The target is a CspA family cold shock protein from Actinomycetes: MPDEALLTGAVKWFHRDRGYGFITRDDGGPDVFLHYSALPDSCRNAFRRRIVDTAQRVQFRVIQERKGPLAAEVQLLAGGTK

The starting binder is an antibody Fv: VH: QVQLVQSGAEVKKPGSSVKVSCKASGGTSDDYELSWVRQAPGQGLEWMGWILSIIDLTNYAQKFQGRVIITADESSNTAYMELNSLKSEDTAVYYCAKYPILTPDAPEDEDPYDSLIWGQGTMVTVSS VL: DIVLTQTPLSLPVSLGDQASISCRSSQSLLDDDGDNYLHWYLQKPGQSPKLLIYKASNRASGVPDRFSGSGSGTDFTLKISRVEAEDLGVYFCSQSDFDTPQTFGAGTKLELK

Predicted complex (target, then binder):
């Protein structure tokens, strides 16, 4: 049973048109792929697109896939959304 | 120069299945966003489904849910679309279209839609 | 699903004419970032679609300035100021959304009179 602590970091960039970006980890690990499907519903704009701004502070888990680390269970931290 | 090369035309009987391939050539990464779109003769474009290969996430149009399977093989840079239980109204040209995945250190593209690449199309004819 | 309705379905022209094609959406395509997620493609016979206009009014690279897009919300227009022979074919509007299927209009065939 994996017992992973939640990680923290900041959105490095998020491409609004393609629905993905990357997170820079606070612990210095490799950048983590962020797909819009991992974002909470509170990130939905009026057009139901889930988006997040550059530098947004986040809490997340990492899933190690064969193709690289990806973010899961993302929550926004400090300073509100948008 | 990245190109999408699709498998050749197929003639199928009703009730059978077809599997169309879409190979990226000249690319440097097997990670991509890829859609399958079809066009019946003299008709408009119809989106079938999409795969985000980096996380193996698929999304299918409701019309095709249960009949379409989209997969990717990272070792060969090839995506596949399989359509089951074929009917005569499935006669169409099938296209793949893709965006390559941006890397963490690459800046955002200035024009997100200019990097969209279409395959040449695969004619699938369903006739008895 | 978002429905896109194109008019006309067939547009006969003479070379040098101005052409205008309409696309109407069943829901607003205007996002809170100020962009309209409506795109225009041209498909010539035997070819795959080619992007002309993205986000209602932006010309894709290499698209001549005789093509222009306009509109917002639910009503969009593609104009060609002077039709040339290479402009003949079928024009599609399309909308994009991450969470829902992309949809296309039925197409407008631009053809010689």
């Amino acid at each position: 049973m994996p017992d992973e602590a939640l990680l923290t970091g900041a959105v490095k960039w998020f491409h609004r048109d393609r629905g993905y970006g990357f997170i820079t980890r606070d612990d210095g690990g490799p950048d983590v792929f962020l797909h819009y499907s991992a974002l909470p519903d509170s990130c939905r704009n009026a057009f139901r697109r889930r988006i997040v701004d550059t530098a947004q502070r986040v809490q997340f888990r990492v899933i190690q896939e064969r193709k690289g680390p990806l973010a899961a269970e993302v929550q926004l931290l400090a300073g509100g959304t948008k | 120069q990245v190109q999408l090369v699709q498998s050749g035309a197929e003639v199928k009987k009703p009730g059978s299945s077809v599997k169309v391939s879409c190979k990226a050539s000249g690319g440097t990464s097997d990670d991509y966003e890829l859609s399958w779109v079809r066009q019946a003769p003299g008709q408009g474009l119809e989106w079938m489904g999409w795969i985000l290969s980096i996380i193996d996430l698929t999304n299918y149009a409701q019309k095709f849910q249960g009949r379409v399977i989209i997969t990717a093989d990272e070792s060969s840079n090839t995506a596949y679309m399989e359509l089951n239980s074929l009917k005569s109204e499935d006669t169409a040209v099938y296209y793949c279209a893709k965006y390559p995945i941006l890397t963490p250190d690459a800046p955002e593209d200035e024009d997100p839609y200019d990097s969209l690449i279409w395959g040449q199309g695969t004619m699938v004819t369903v006739s008895s | 699903d978002i429905v896109l309705t194109q008019t006309p379905l067939s547009l006969p022209v003479s070379l040098g004419d101005q052409a205008s094609i309409s696309c109407r959406s069943s829901q607003s395509l205007l996002d809170d970032d100020g962009d309209n997620y409506l795109h225009w493609y041209l498909q010539k016979p035997g070819q795959s679609p080619k992007l002309l206009i993205y986000k209602a009014s932006n010309r894709a690279s290499g698209v001549p300035d005789r093509f222009s897009g306009s509109g917002s919300g639910t009503d969009f227009t593609l104009k060609i100021s002077r039709v040339e022979a290479e402009d003949l074919g079928v024009y599609f509007c399309s909308q994009s959304d991450f969470d829902t299927p992309q949809t296309f209009g039925a197409g407008t065939k631009l053809e010689l009179k």

The site combines aromatic strand residues (Trp13, Tyr20, Phe22, Phe33) with arginine-rich loops (Arg16, Arg18, Arg44 and Arg48 to Arg50). Binder residues carry HC or LC, for heavy or light chain, and are numbered sequentially along each chain; unlabelled residues are the target's. Every structure and binding outcome here is predicted, not measured. Each step is compared with the baseline, the best design so far.

Step 1. LC Leu29 grazes Phe47, and LC Asp33 rests against Arg16. Before ordering LC Leu29 to Gly with LC Asp33 to Gln, should we expect binding to suffer?

Result: No, the pair is predicted to be essentially neutral, and the baseline stays. LC Gly29 has no lasting contact, while LC Gln33 still meets Arg16, suggesting that this contact can do without a negative charge.

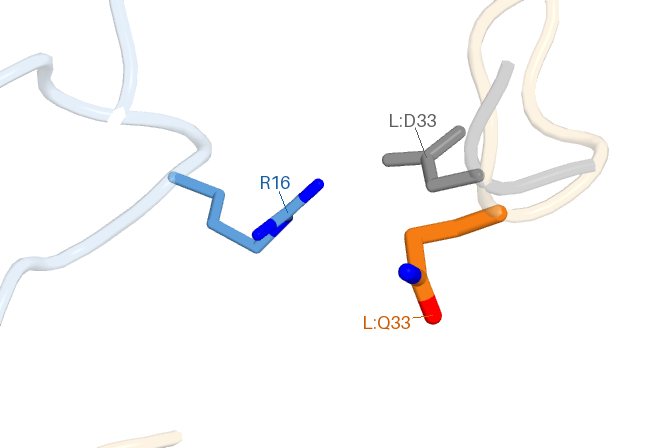
LC Asp33 to Gln beside Arg16, with the old side chain gray, the new one orange and target residues blue. In every panel, a dashed line is a polar contact in that particular model; the text follows the consensus of the predictions, so the two can differ.

Step 2. HC Ile101 lies against Tyr20, while HC Asp109 has no stable contact. Does HC Ile101 to Leu with HC Asp109 to Thr outperform the baseline?

Result: No, they are predicted to perform alike, so neither mutation is kept. HC Leu101 preserves the Tyr20 contact, plausibly because it matches isoleucine in size and hydrophobicity. HC Thr109 also stays clear of the target.

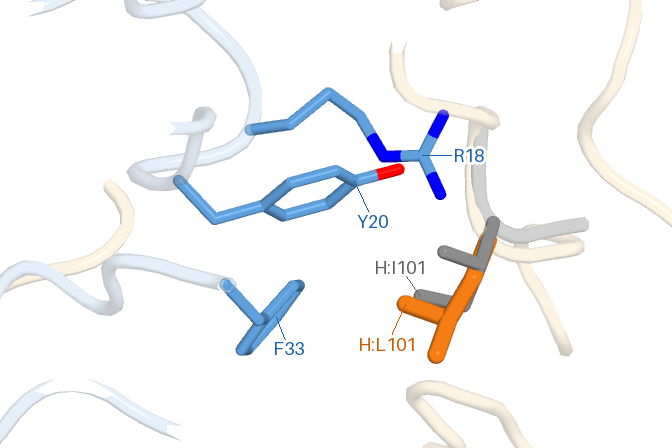
HC Ile101 to Leu, with Arg18, Tyr20 and Phe33.

Step 3. In CDR-L3, LC Ser96 brushes Arg49, while LC Asp99 hydrogen-bonds to Tyr36 and forms salt bridges with Arg44 and Arg50. What does LC Ser96 to Asp with LC Asp99 to Glu do to binding?

Result: It enhances predicted binding, and both mutations enter the baseline. LC Glu99 keeps the salt bridges and trades the Tyr36 hydrogen bond for one to the Arg50 backbone, lying against Tyr36 and Arg49. LC Asp96 makes no consistent contact here. Longer reach and extra negative charge may both suit these arginines, but their contributions cannot be separated.

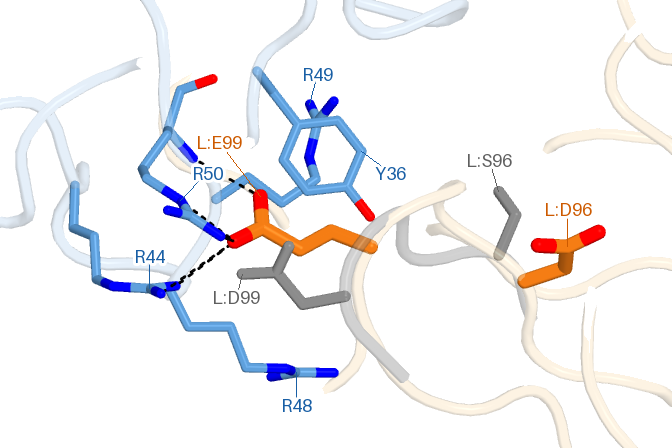
LC Asp99 to Glu and LC Ser96 to Asp, with Tyr36, Arg44 and Arg48 to Arg50.

Step 4. In CDR-H3, HC Pro104 makes backbone hydrogen bonds with Lys12 and Trp13 and touches Phe22 and Asp31. Is there any binding penalty from HC Pro104 to Leu?

Result: None is predicted, and no bonus either; the baseline stands. HC Leu104 retains only Phe22, and HC Asp105 loses its salt bridge with Lys12. The contacts do not explain why these losses are tolerated.

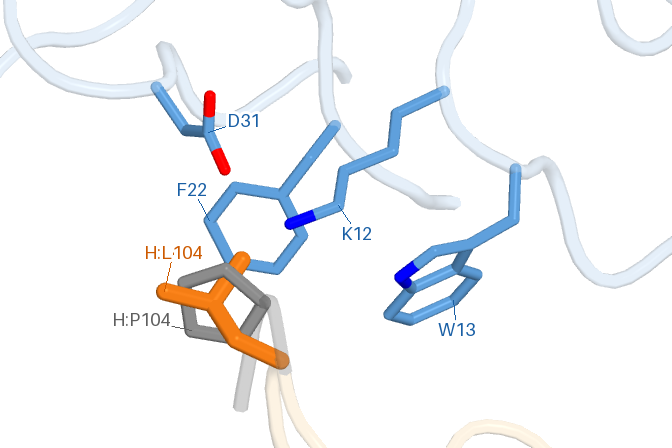
HC Pro104 to Leu, with Lys12, Trp13, Phe22 and Asp31.

Step 5. HC Pro112 sits against His15, Asp17 and Arg18. What happens to binding when the binder carries HC Pro112 to Leu?

Result: Predicted binding stays about level, and proline remains. HC Leu112 lets go of His15 but still covers Asp17 and Arg18, so another nonpolar side chain apparently serves here.

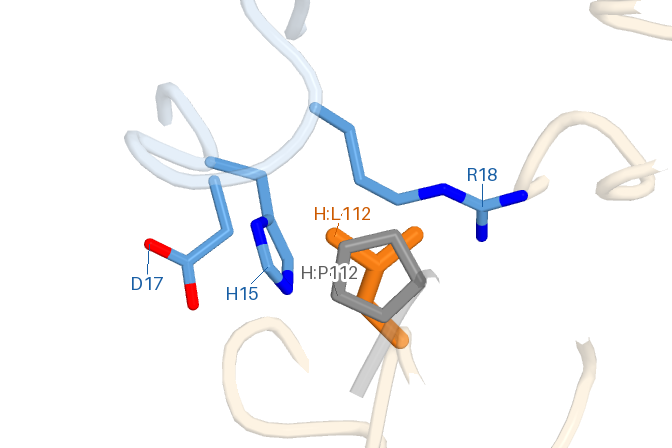
HC Pro112 to Leu, with His15, Asp17 and Arg18.

Step 6. LC Phe98 touches Asp17 and Arg18 and has a backbone hydrogen bond with Tyr36. LC Glu99 engages Tyr36, Arg44, Arg49 and Arg50. Would LC Phe98 to Asp with LC Glu99 to Asp hurt binding?

Result: Yes, predicted binding suffers, and the pair is dropped. LC Asp98 meets Tyr36, Arg49 and Arg44 but abandons Asp17 and Arg18. LC Asp99 holds only its Arg44 salt bridge. Added charge seems a poor exchange for the ring and the longer acid, though either mutation could be responsible.

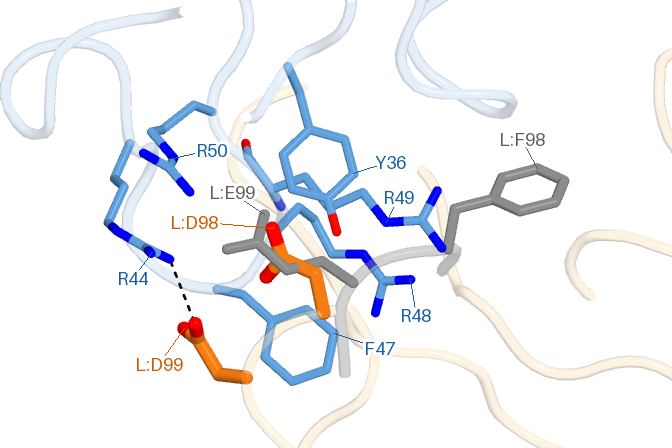
LC Phe98 to Asp and LC Glu99 to Asp near Tyr36, Arg44 and Arg49, with the old binder laid onto the new pose.

Step 7. LC Phe98 again starts against Asp17 and Arg18, with its backbone bond to Tyr36. Does LC Phe98 to Tyr outperform the baseline?

Result: Yes, it is predicted to outperform, and it becomes the baseline. LC Tyr98 keeps those contacts, also lies against Gly19, Tyr36 and Arg49, and hydrogen-bonds to the Arg50 backbone. The likely advantage is a hydroxyl that finds a partner while the ring still fills the space between the target's loops.

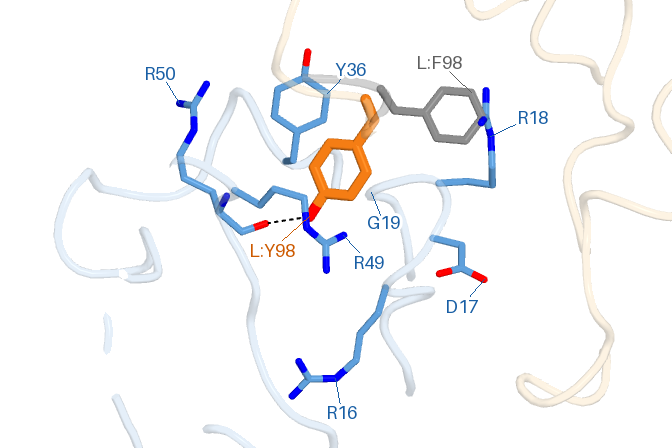
LC Phe98 to Tyr, with Asp17, Arg18, Gly19, Tyr36, Arg49 and Arg50.

Step 8. HC Ala106 only skims Trp13. How does HC Ala106 to Ser affect binding?

Result: It leaves predicted binding essentially unchanged and is not adopted. HC Ser106 is just as marginal to Trp13, and its hydroxyl seems to find no target partner.

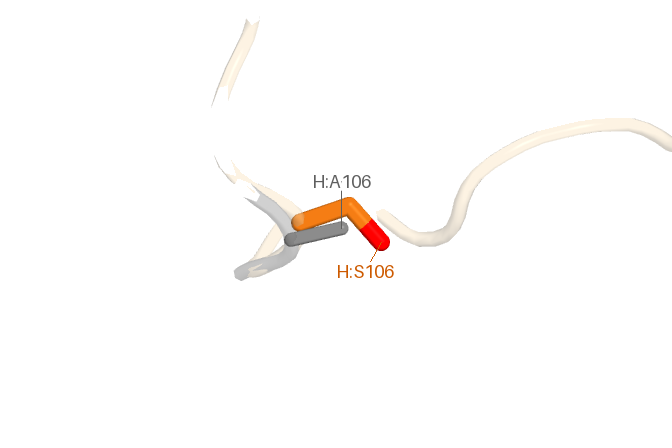
HC Ala106 to Ser, with no target residue close enough to be drawn.

Step 9. In CDR-L1, LC Asp31 hydrogen-bonds to Asn45 and pairs with Arg49. Any binding penalty from LC Asp31 to Tyr?

Result: Yes, a penalty is predicted, so aspartate stays. LC Tyr31 leans on Phe47 and Arg49 and hydrogen-bonds to Arg48. LC Asp32 takes over the bonds to Asn45 and Arg49 but loses its hold on Ala46. A compact acid probably fits this loop better than a bulky neutral ring.

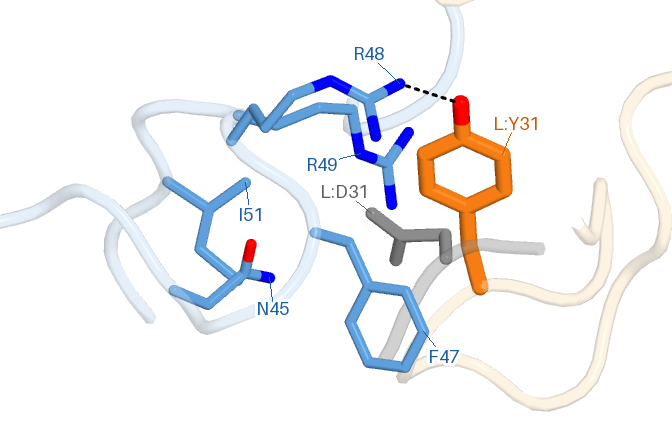
LC Asp31 to Tyr, with Asn45, Phe47, Arg48 and Arg49.

Step 10. HC Tyr99 rests on Arg18. What happens to binding with HC Tyr99 to Arg?

Result: Binding is expected to stay level, and the baseline holds. HC Arg99 scarcely reaches Arg18, as might be expected of like charges. HC Pro100 and HC Leu102 pick up contacts with Arg18, which may compensate.

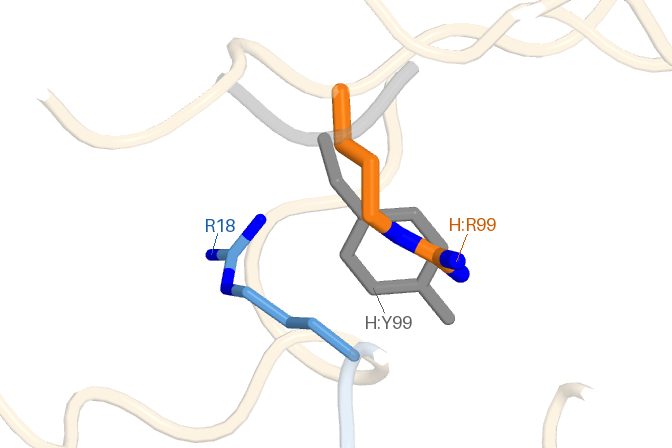
HC Tyr99 to Arg beside Arg18.

Step 11. HC Pro107 has no persistent contact, and HC Glu108 lies against Trp13. Should we expect HC Pro107 to Gly with HC Glu108 to Pro to hurt binding?

Result: No, the pair is predicted to help, and both are carried forward. HC Gly107 brushes Trp13, while HC Pro108 meets both Trp13 and His15. Flexible glycine may let the loop settle proline's nonpolar ring against these aromatics, but neither mutation is tested alone.

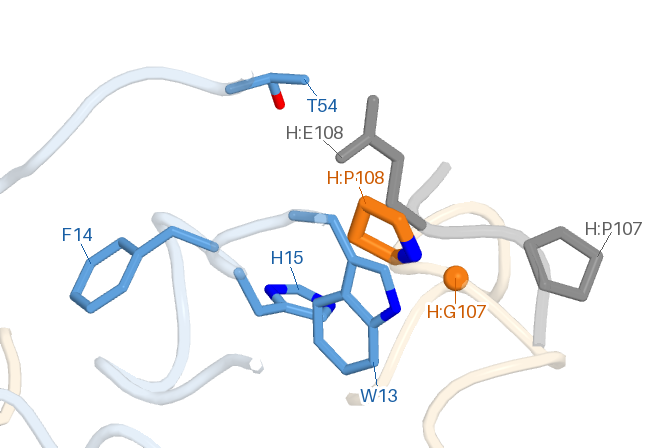
HC Pro107 to Gly and HC Glu108 to Pro, with Trp13, Phe14 and His15.

Step 12. HC Asn59 grazes Tyr36, and LC Asp33 now forms a salt bridge with Arg16. Does HC Asn59 to Ala with LC Asp33 to Trp outperform the baseline?

Result: No, it underperforms in the prediction and is set aside. HC Ala59 is out of contact. LC Trp33 touches Arg16 and Ile51 without the salt bridge, and LC Asp31 and LC Asp32 lose contacts with Asn45 and Ala46. Since glutamine was tolerated in step 1, bulk may matter more than lost charge, though the HC mutation could also contribute.

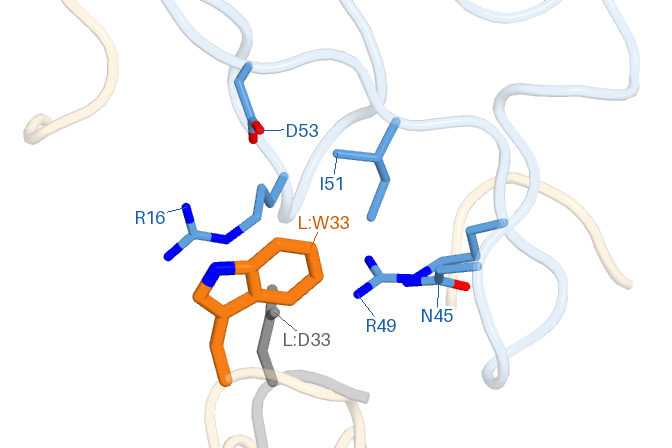
LC Asp33 to Trp, with Arg16, Asn45, Arg49 and Ile51.

Step 13. In CDR-H2, HC Ser53 has a backbone hydrogen bond with Lys67, while HC Pro112 in CDR-H3 touches His15 and Arg18. What does HC Ser53 to Thr with HC Pro112 to Leu do to binding?

Result: Predicted binding is little changed, and the baseline remains. HC Thr53 loses the Lys67 bond, which seems dispensable. HC Leu112 keeps both of proline's contacts, consistent with the tolerance seen in step 5.

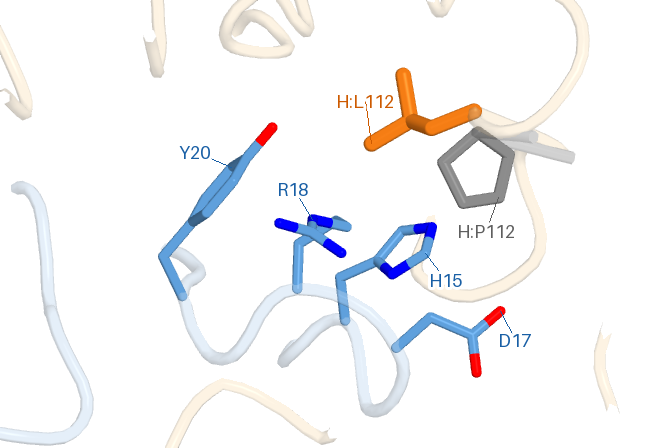
HC Pro112 to Leu, with His15, Asp17, Arg18 and Tyr20.

Step 14. HC Ile101 still lies against Tyr20. Any binding penalty from HC Ile101 to Phe?

Result: Yes, the prediction shows a penalty, and isoleucine stays. HC Phe101 reaches Phe22 and Phe33 as well as Tyr20, so the contacts alone do not explain the decline. With leucine tolerated in step 2, a rigid ring may simply be too large here.

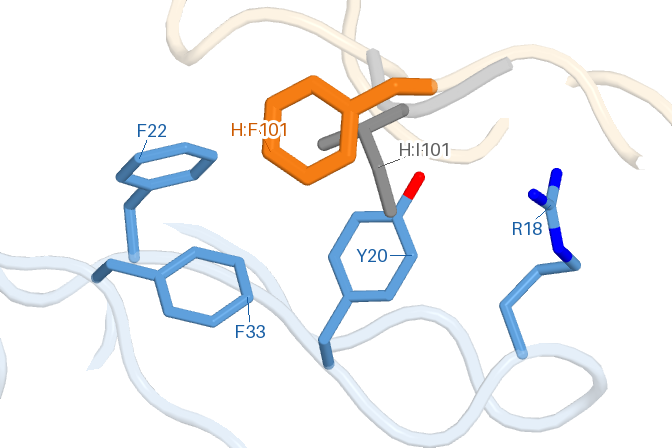
HC Ile101 to Phe, with Arg18, Tyr20, Phe22 and Phe33.

Step 15. HC Ala106 makes no regular contact, while LC Asp97 touches Phe47 and Arg49 and pairs with Arg48. What happens to binding with HC Ala106 to Ser and LC Asp97 to Ile?

Result: Predicted binding deteriorates, and the pair is not kept. HC Ser106 skims Trp13, LC Ile97 retains only Phe47, and LC Asp32 loses its backbone bonds to Ala46 and Phe47. Because the serine alone was neutral in step 8, losing the acid beside Arg48 is the likelier cause.

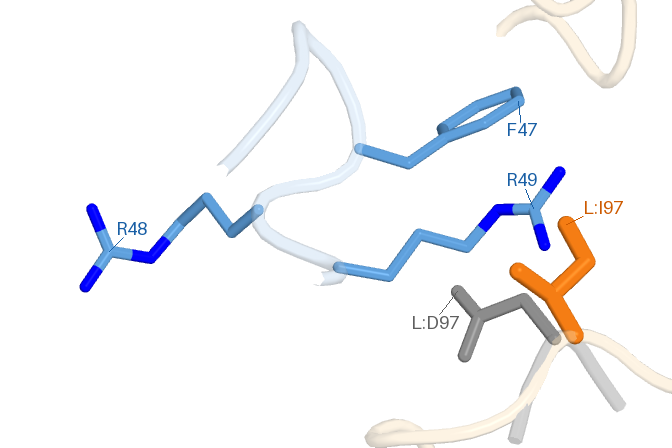
LC Asp97 to Ile, with Phe47, Arg48 and Arg49.

The best design comes from step 11 and is predicted to bind far better than the start, with a confidently modelled interface. It carries LC Ser96 to Asp, LC Phe98 to Tyr, LC Asp99 to Glu, HC Pro107 to Gly and HC Glu108 to Pro.

Its sequence is: VH: QVQLVQSGAEVKKPGSSVKVSCKASGGTSDDYELSWVRQAPGQGLEWMGWILSIIDLTNYAQKFQGRVIITADESSNTAYMELNSLKSEDTAVYYCAKYPILTPDAGPDEDPYDSLIWGQGTMVTVSS VL: DIVLTQTPLSLPVSLGDQASISCRSSQSLLDDDGDNYLHWYLQKPGQSPKLLIYKASNRASGVPDRFSGSGSGTDFTLKISRVEAEDLGVYFCSQDDYETPQTFGAGTKLELK

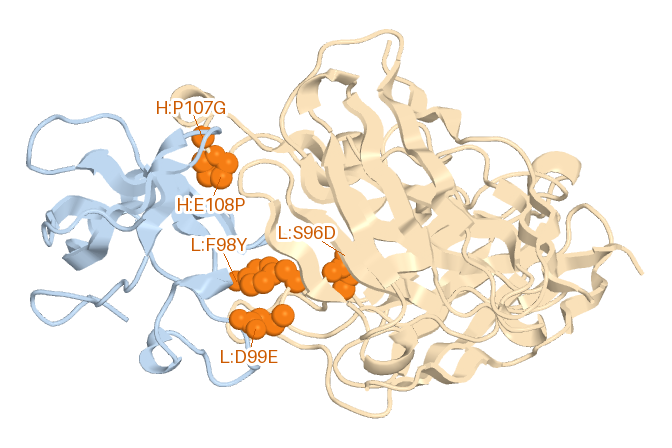
The final complex, with the target pale blue, the binder pale orange and side chains that differ from the start as orange spheres.

Against the target's arginines, the predictions favor acids: LC Asp31 for Arg49, LC Asp97 for Arg48, and the longer LC Glu99 for Arg44 and Arg50. LC Asp96 also pairs with Arg18 in the final model. Amid these acids, LC position 98 does best as tyrosine, offering both a ring and a hydrogen bond.

Against the aromatic strands, they favor moderate nonpolar side chains: isoleucine or leucine at HC 101 on Tyr20, and HC Pro108, introduced with HC Gly107, on Trp13 and His15. HC Leu52, HC Ile54 and HC Ile55 cover Phe33 but are never varied. HC positions 99, 104, 106 and 112 tolerate the substitutions tried.

The predictions argue against large rings at LC 31, HC 101 and possibly LC 33, and against giving up the acid at LC 97 or, probably, the ring at LC 98. Touching more of this target is not enough to improve predicted binding; size and charge have to suit the spot.